# Side-chain preferences of a nanobody against an enterococcal SH3b domain-containing protein

The target was an SH3b domain-containing protein from *Enterococcus*, represented by a sequence that may cover only one domain. Its binding site consisted mainly of β-strands, together with adjoining loops.

Target sequence: MSKTNTPSRPLLKGENLPNKGTYKFTVATNVRTKPGLGHSVVAVYHSGDTITYIGKVIADGYVWLKYISGSGKVRYVAVV

Starting nanobody (VHH) sequence: EVQLVESGGGLVQPGGSLTLSCAASGFTIRGLGAAWYRQAPGKKRELVAGITSDGEAHYMDSVKGRFTISRDNAKNSVYLQMNSLRAEDTAVYYCATSSGGTRKGFDVWGQGTLVTVSS

Structure prediction before any mutation:
């Protein structure tokens, strides 16, 4: 009788999101200029806000969603 | 007052090409981001391609290599060149931007132009 397999590593929040799509924020979330915690914060989304993101990257232990802002810049938000 | 108007949609056979245009009025697109979205019958609206204020293009995987987004700030317009069209590209195509240049997403949308790819 086989035992239940131990999961490999825990998925990061957002790791199983599609590579593109719509994301709804559940907490206040900083918008950064690059993926990673050491990068400048330029705006804040609030719970209930949405974005349409164009990509995902992993950095600093988070999934970062990439989007194009109204000001025409590439921006990043962590999935928390 | 502020408006985006899409044009160039139509009926095309698989493998064909279309150029979509998006003309802005009541504001200038210079300094703003823009994107094309599409919505197929019974599906959610999805991003197709985006372009930064300085012309950097970004594509969803399903259209990369077949579609090209571009902008012409002097003509206050954004374009989508669609080549090698497939039946699954059939959708209403929408242009989107921001009139205020927010650091967040887009809040100005066109009414859409229908693209039908059918043999």
């Amino acid at each position: 009788m086989s035992k239940t397999n131990t999961p490999s590593r825990p998925l990061l929040k957002g790791e199983n999101l599609p590579n593109k799509g719509t994301y709804k924020f559940t907490v206040a979330t900083n918008v950064r200029t690059k993926p990673g915690l050491g990068h400048s914060v330029v705006a804040v989304y609030h719970s209930g806000d949405t974005i349409t993101y164009i990509g995902k990257v992993i950095a600093d232990g988070y999934v970062w969603l990439k989007y194009i802002s109204g000001s025409g810049k590439v921006r990043y938000v962590a999935v928390v | 007052e502020v408006q985006l108007v899409e044009s160039g949609g139509g009926l095309v056979q698989p493998g064909g090409s279309l150029t979509l245009s998006c003309a802005a009025s009541g504001f200038t697109i210079r300094g703003l981001g823009a994107a094309w979205y599409r919505q197929a019958p019974g599906k959610k609206r999805e991003l197709v391609a985006g372009i930064t204020s300085d012309g950097e293009a970004h594509y969803m995987d399903s259209v990369k290599g077949r579609f090209t987004i571009s902008r012409d700030n002097a003509k206050n317009s954004v374009y989508l060149q669609m080549n090698s069209l497939r039946a699954e590209d059939t959708a209403v195509y929408y242009c989107a931007t921001s009139s205020g240049g927010t650091r967040k997403g887009f809040d100005v949308w066109g009414q859409g132009t229908l693209v039908t790819v059918s043999s």

Residues were numbered sequentially along each chain, without an antibody numbering scheme. In the starting model, the binder's three complementarity-determining regions (CDRs) converged on target G70, S71 and G72. CDR3 also reached target V42, V44 and Y45, while the framework rested against target K20, T52 and I54.

All structures and changes in binding came from computation, not experiment. Each mutant was compared with the parent sequence, meaning the best design up to that point, and its edits were carried forward only where stated.

## G50L

Binder G50, in CDR2, made only marginal contact with target I68. Its replacement by leucine was predicted to be deleterious. The mutant could not be placed on the target with confidence, so its contacts were unknown. A position occupied by glycine may have offered too little room for a branched side chain.

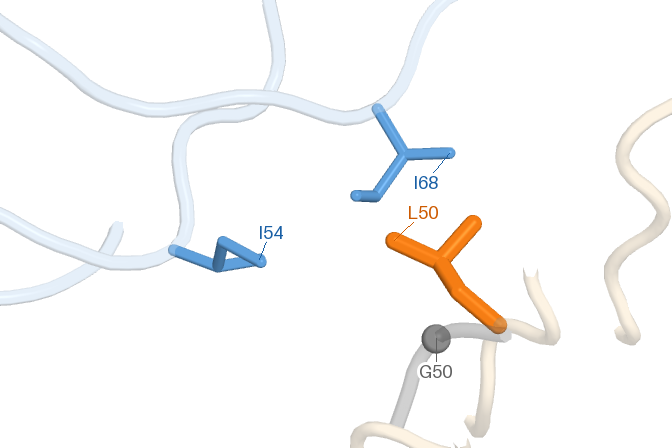
The G50L edit near target I54 and I68, with the old side chain in gray, the new one in orange and target residues in blue. Throughout, dashed lines are the polar contacts of just the one model drawn; only those that persist from model to model count as bonds in the text.

## E56N

The CDR2 residue E56, which grazed target V74, was changed to asparagine. This mutant came out far behind in the prediction and yielded no reliable complex. The edit shortened the side chain and removed its charge, but the faint original contact did not explain so large an effect.

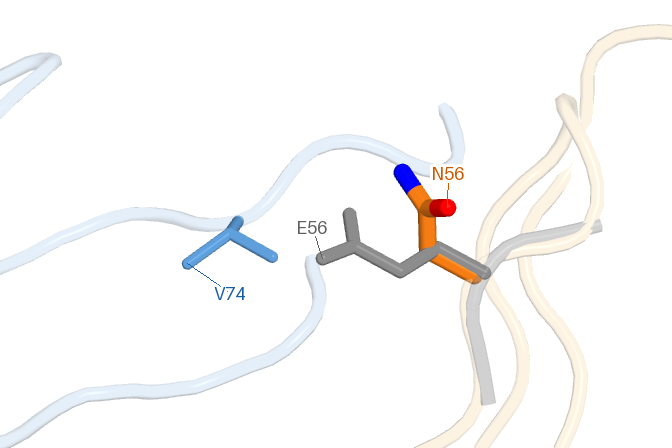
E56N laid onto the pose of the parent sequence, with target V74.

## S98T/R103F

Both edits lay in CDR3. Binder S98 rested against target G70, while binder R103 lay against target V42, hydrogen-bonded to its backbone and used its own backbone to bond with target Y67. Together, the edits were expected to hurt severely, and the binding orientation became uncertain. Threonine may have crowded the target loop, or phenylalanine may have suited a partly polar site poorly, but the two effects could not be separated.

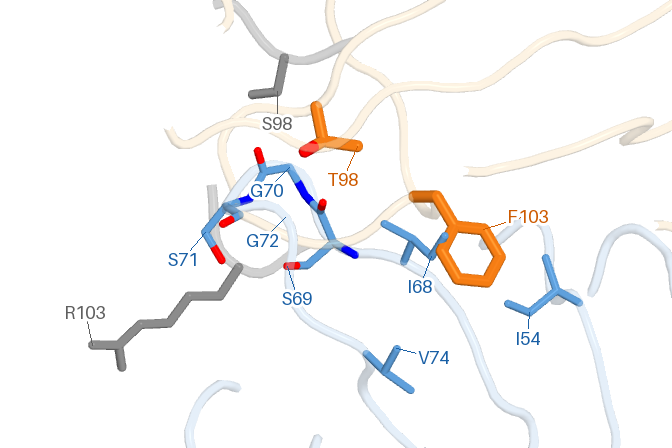
S98T/R103F laid onto the pose of the parent sequence, with target I54, I68 to G72, and V74.

## G105Q

Glutamine replaced G105 of CDR3, whose backbone formed a hydrogen bond with target Y45. The edit was predicted to be beneficial, and the mutant became the parent sequence.

The new side chain fitted against target I51, T52 and Y67 and hydrogen-bonded to the backbones of target T52 and I68. Glutamine probably filled space that glycine had left empty, with its amide satisfying backbone polar groups. Nearby, binder Y37 gained a hydrogen bond to target T52, and binder R103 gained contact with target Y45 and H46 while losing its bond to target V42. Binder T102 lost its backbone bonds to target G70 and S71.

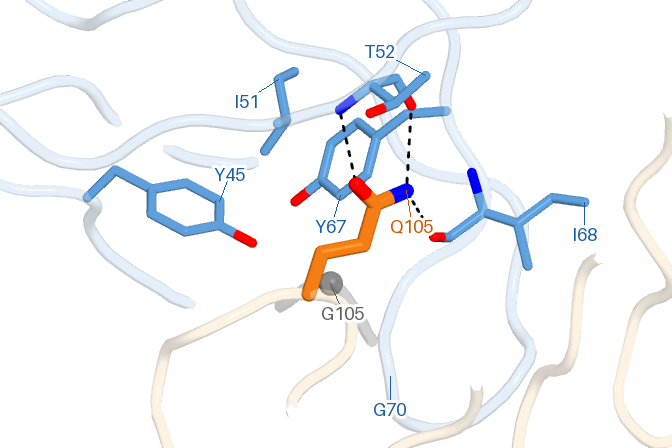
G105Q with target Y45, I51, T52, Y67, I68 and G70.

## F106H

In the parent sequence, F106 of CDR3 lay against target G70. Histidine at this position came out behind in the prediction. It kept no consistent contact with the target, and the hydrogen bond between binder Y37 and target T52 disappeared. Glycine leaves its backbone exposed, and the smaller, more polar ring probably covered that surface less well.

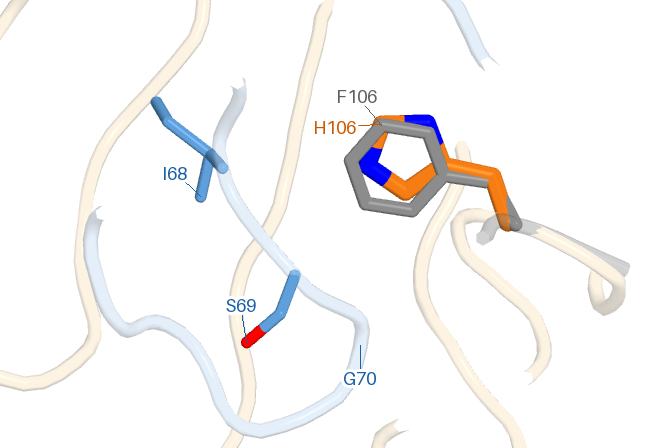
F106H beside target I68, S69 and G70.

## F106Q

The same binder phenylalanine, resting on target G70, was next exchanged for glutamine. This edit was predicted to be strongly deleterious, and no dependable arrangement of the complex emerged. A flexible amide was presumably a poor substitute for a broad, nonpolar ring.

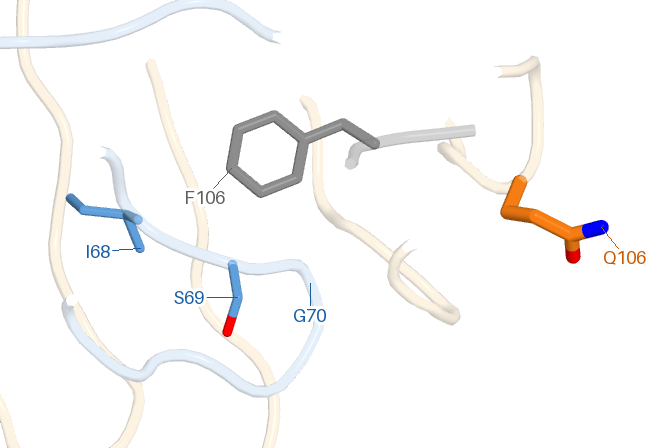
F106Q laid onto the pose of the parent sequence, with target I68, S69 and G70.

## L32N/H58Y

L32 in CDR1 skimmed target G70, S71 and G72, whereas H58 in CDR2 sat against target I54 and I68. The double edit was expected to help and was carried forward.

Binder N32 remained as peripheral as the leucine, but binder Y58 kept the histidine's contacts and extended them to target K66 and V74. Binder T102 recovered its backbone bonds to target G70 and S71. Binder R103 settled against target V42, giving up contact with target Y45 and H46 and a salt bridge with target D49. Better coverage of a largely hydrophobic patch by tyrosine was a plausible explanation, although this mutant alone isolated neither edit.

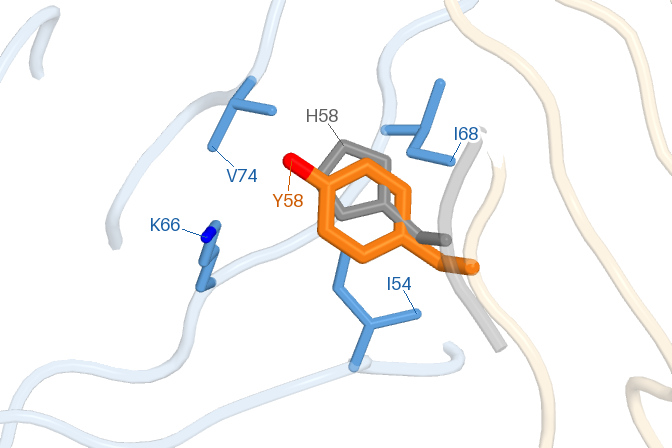
H58Y with target I54, K66, I68 and V74.

## G31E

G31 of CDR1, which only brushed target S71, was changed to glutamate. The mutant fell far behind in the prediction, with no well-defined binding mode. A negative charge may have been unfavorable here, but the contacts offered no clear explanation.

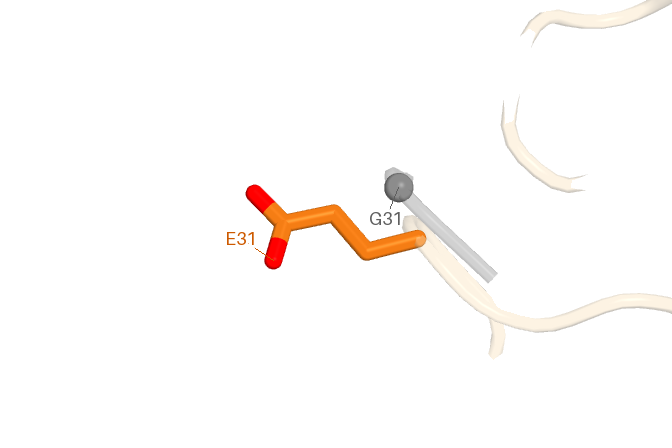
G31E, with no target residue close enough to be drawn.

## N32D/F106L

Binder N32 lay at the fringe of target G70 to G72, and binder F106 now covered both I68 and G70 of the target. Changing them to aspartate and leucine, respectively, was predicted to be highly deleterious. The complex could not be modelled confidently. The added charge in CDR1, the loss of the aromatic ring in CDR3, or both could have been responsible.

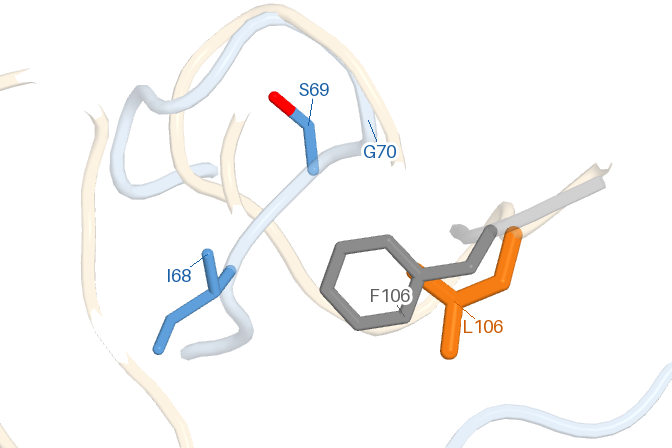
F106L laid onto the pose of the parent sequence, with target I68, S69 and G70.

## Q105I

Isoleucine replaced binder Q105, which nestled against target I51, T52 and Y67 and hydrogen-bonded to target T52 and I68, with a backbone bond to target Y45. The edit was expected to hurt greatly and left the binder's placement unresolved. Isoleucine has no side-chain hydrogen-bonding groups and branches close to the backbone, so it probably matched neither the polarity nor the shape of this site.

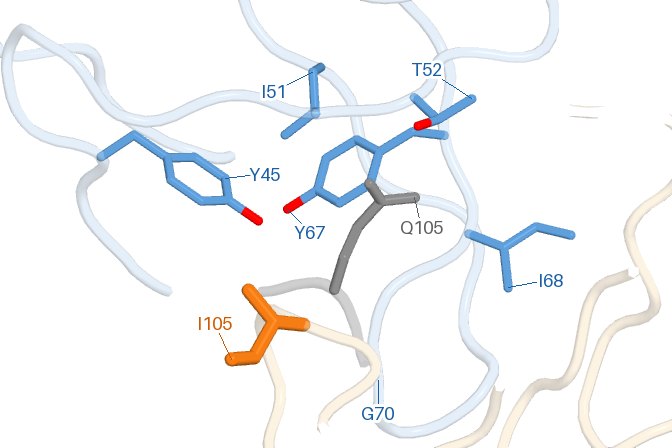
Q105I with target Y45, I51, T52, Y67, I68 and G70.

## T52I/Y59Q

Within CDR2, binder T52 made light contact with target G72 and V74, as did binder Y59 with target K20. The double mutant came out far behind in the prediction and had no trustworthy orientation on the target. Such slight contacts did not account for the result, which could not be assigned to either edit.

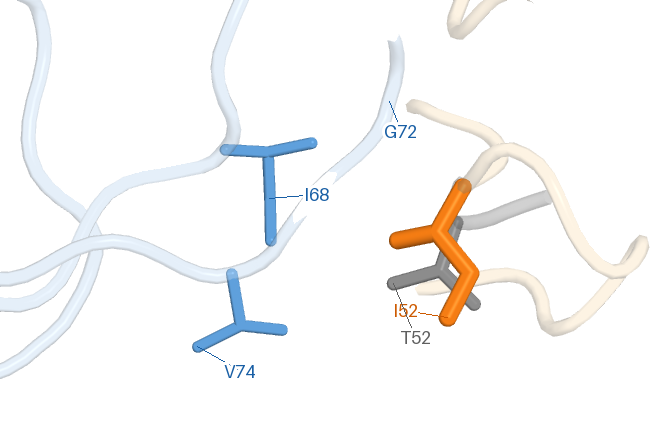
The binder edit T52I with target I68, G72 and V74.

## R103D

Binder R103 lay against target V42 and bonded through its backbone to target Y67, with its positive charge close to that of target R75. Aspartate at this position was predicted to be beneficial and entered the parent sequence.

D103 preserved the contacts with target V42 and Y67, adding a hydrogen bond to target S71 and a salt bridge with target R75. The neighboring binder T102 also gained a further backbone bond to target S71. The charge reversal most likely turned a local repulsion into an attraction.

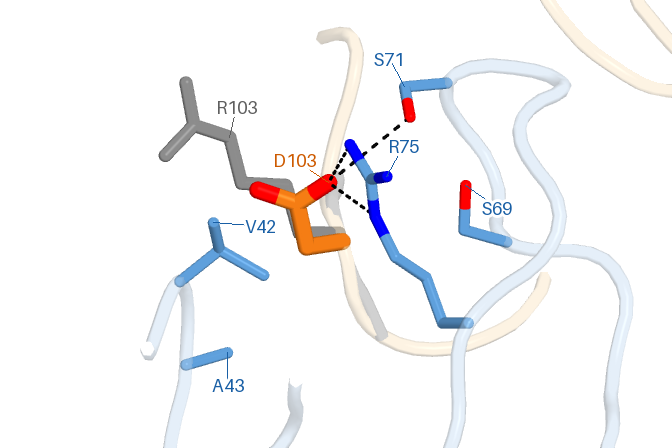
R103D with target V42, A43, S69, S71 and R75.

## D103E

Binder D103, which engaged target V42, Y67, S71 and R75, was lengthened to glutamate. The edit was predicted to be neutral, so aspartate was retained. Glutamate reproduced the same contacts, including the salt bridge. Elsewhere, binder K104 gained a salt bridge with target D49, and binder T102 lost its additional bond to target S71. Negative charge appeared to matter more at this position than exact length.

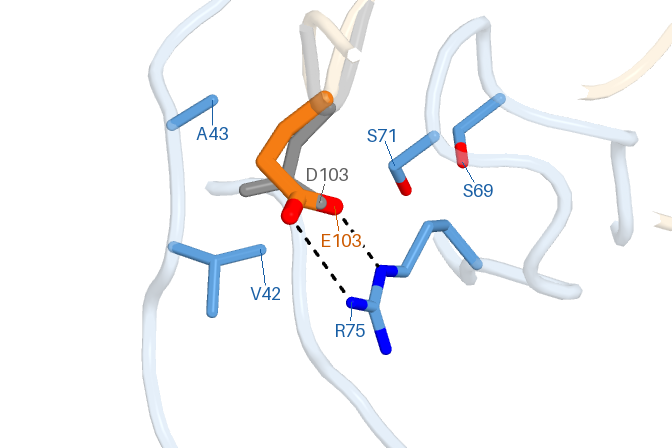
D103E with target V42, A43, S69, S71 and R75.

## K104H

K104 of CDR3 lay along target Y45, hydrogen-bonded to the backbone of target V44 and shared a backbone bond with target G70. Histidine was expected neither to help nor to hurt, and lysine stayed in the parent sequence. H104 made all the same contacts, suggesting that packing and hydrogen bonding mattered more here than a full positive charge.

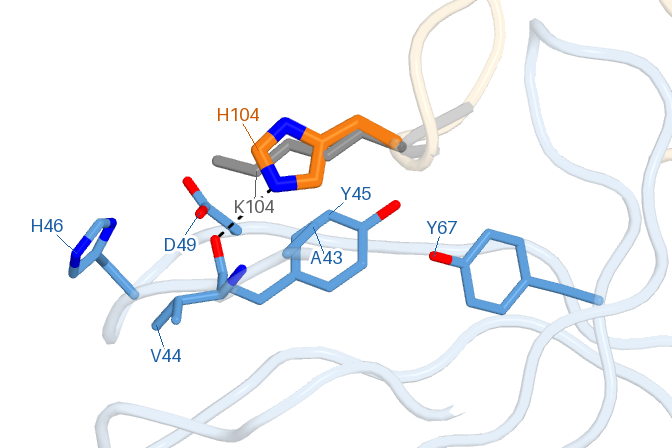
K104H with target A43 to H46, D49 and Y67.

## G31Y

Binder G31, still in glancing contact with target S71, was replaced by tyrosine. The mutant came out level in the prediction and was not kept. Y31 remained at the margin of the interface, while binder T102 lost its additional bond to target S71 and binder Q105 lost contact with target I51. Tolerance of so large a residue argued against bulk alone as the cause of the G31E result.

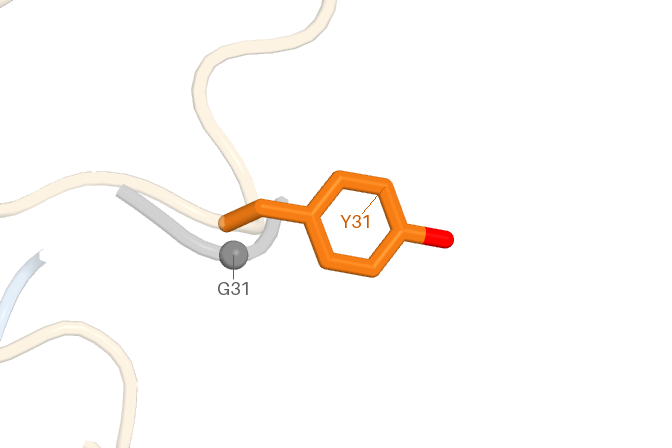
G31Y, with no target residue near enough to be shown.

## F106N

Asparagine was substituted for binder F106, which covered target I68 and G70. This edit was expected to hurt substantially. N106 scarcely reached target G70, and hydrogen bonds were lost from binder Y37 and Q105 to target T52 and from binder S53 to the backbone of target G72. Taken with the histidine and glutamine mutants, this suggested that the phenyl ring both covered a nonpolar surface and steadied the surrounding interface.

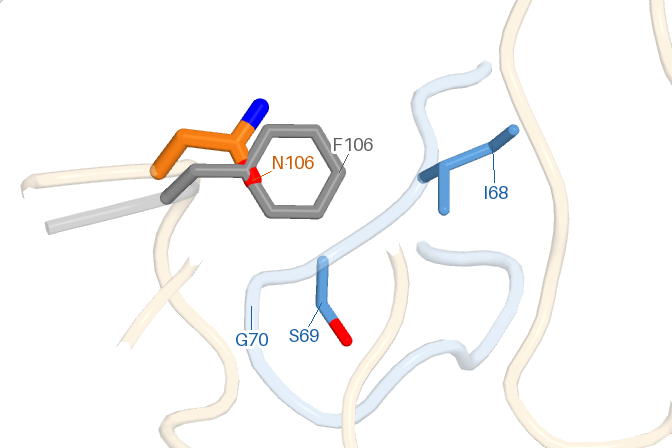
F106N beside target I68, S69 and G70.

## N32L

Binder N32, loosely adjacent to target G70, S71 and G72, was returned to the starting leucine. The reversion was predicted to be neutral, and asparagine was retained. Leucine made the same faint contacts, although binder T102 lost its additional bond to target S71. The indifference to this exchange pointed to H58Y as the likely source of the earlier gain from L32N/H58Y.

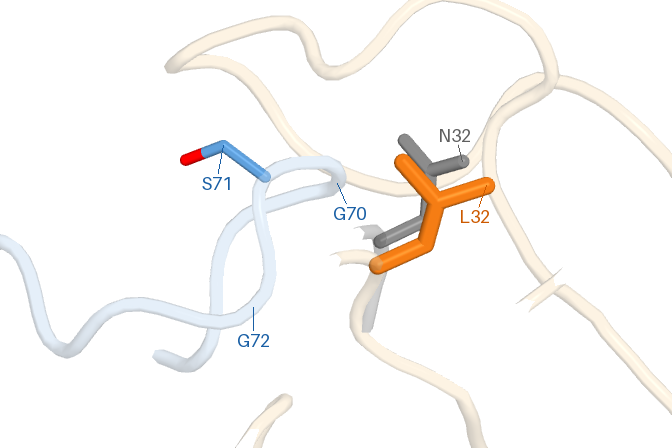
N32L with target G70, S71 and G72.

## The resulting design and the target's preferences

The best design overall carried L32N/H58Y/R103D/G105Q. It came out far ahead of the starting sequence in the prediction, and its interface was modelled with confidence.

Final nanobody sequence: EVQLVESGGGLVQPGGSLTLSCAASGFTIRGNGAAWYRQAPGKKRELVAGITSDGEAYYMDSVKGRFTISRDNAKNSVYLQMNSLRAEDTAVYYCATSSGGTDKQFDVWGQGTLVTVSS

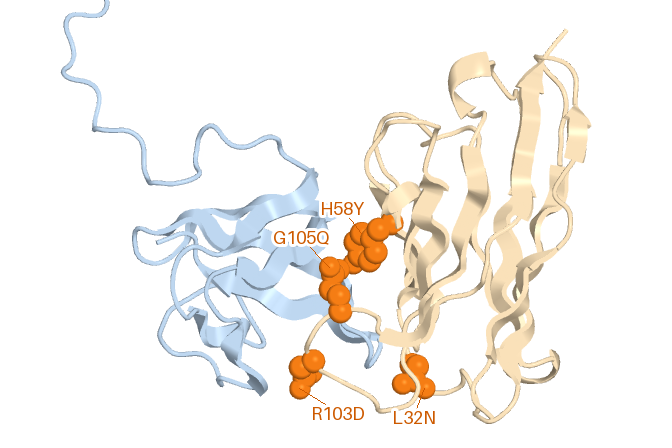
The whole final complex, with the target in pale blue, the binder in pale orange and the side chains that differ from the start as orange spheres.

The predictions favored an interface carried largely by binder positions 103 to 106. Position 103 was best served by an acidic residue, either aspartate or glutamate, facing target S71 and R75. Position 104 accepted lysine or histidine against target Y45. Position 105 favored glutamine, which combined packing with hydrogen bonds to the target backbone, and position 106 favored phenylalanine over target I68 and G70. In CDR2, tyrosine at position 58 appeared to suit the patch formed by target I54, K66, I68 and V74.

Around these side chains, the backbones of binder G33, S53 and T102 held target G70 to G72. In the framework, Y37 and L47 met target T52, M60 lay against target K20, and D61 formed a salt bridge with that lysine. None of these supporting positions was varied.

The predictions disfavored arginine at binder position 103, glycine or isoleucine at 105, and histidine, glutamine or asparagine at 106. They also disfavored G31E, G50L and E56N, so sparse contact with the target did not mean that a position could be changed freely. S98T/R103F, N32D/F106L and T52I/Y59Q were disfavored as pairs, with the contribution of each edit unresolved.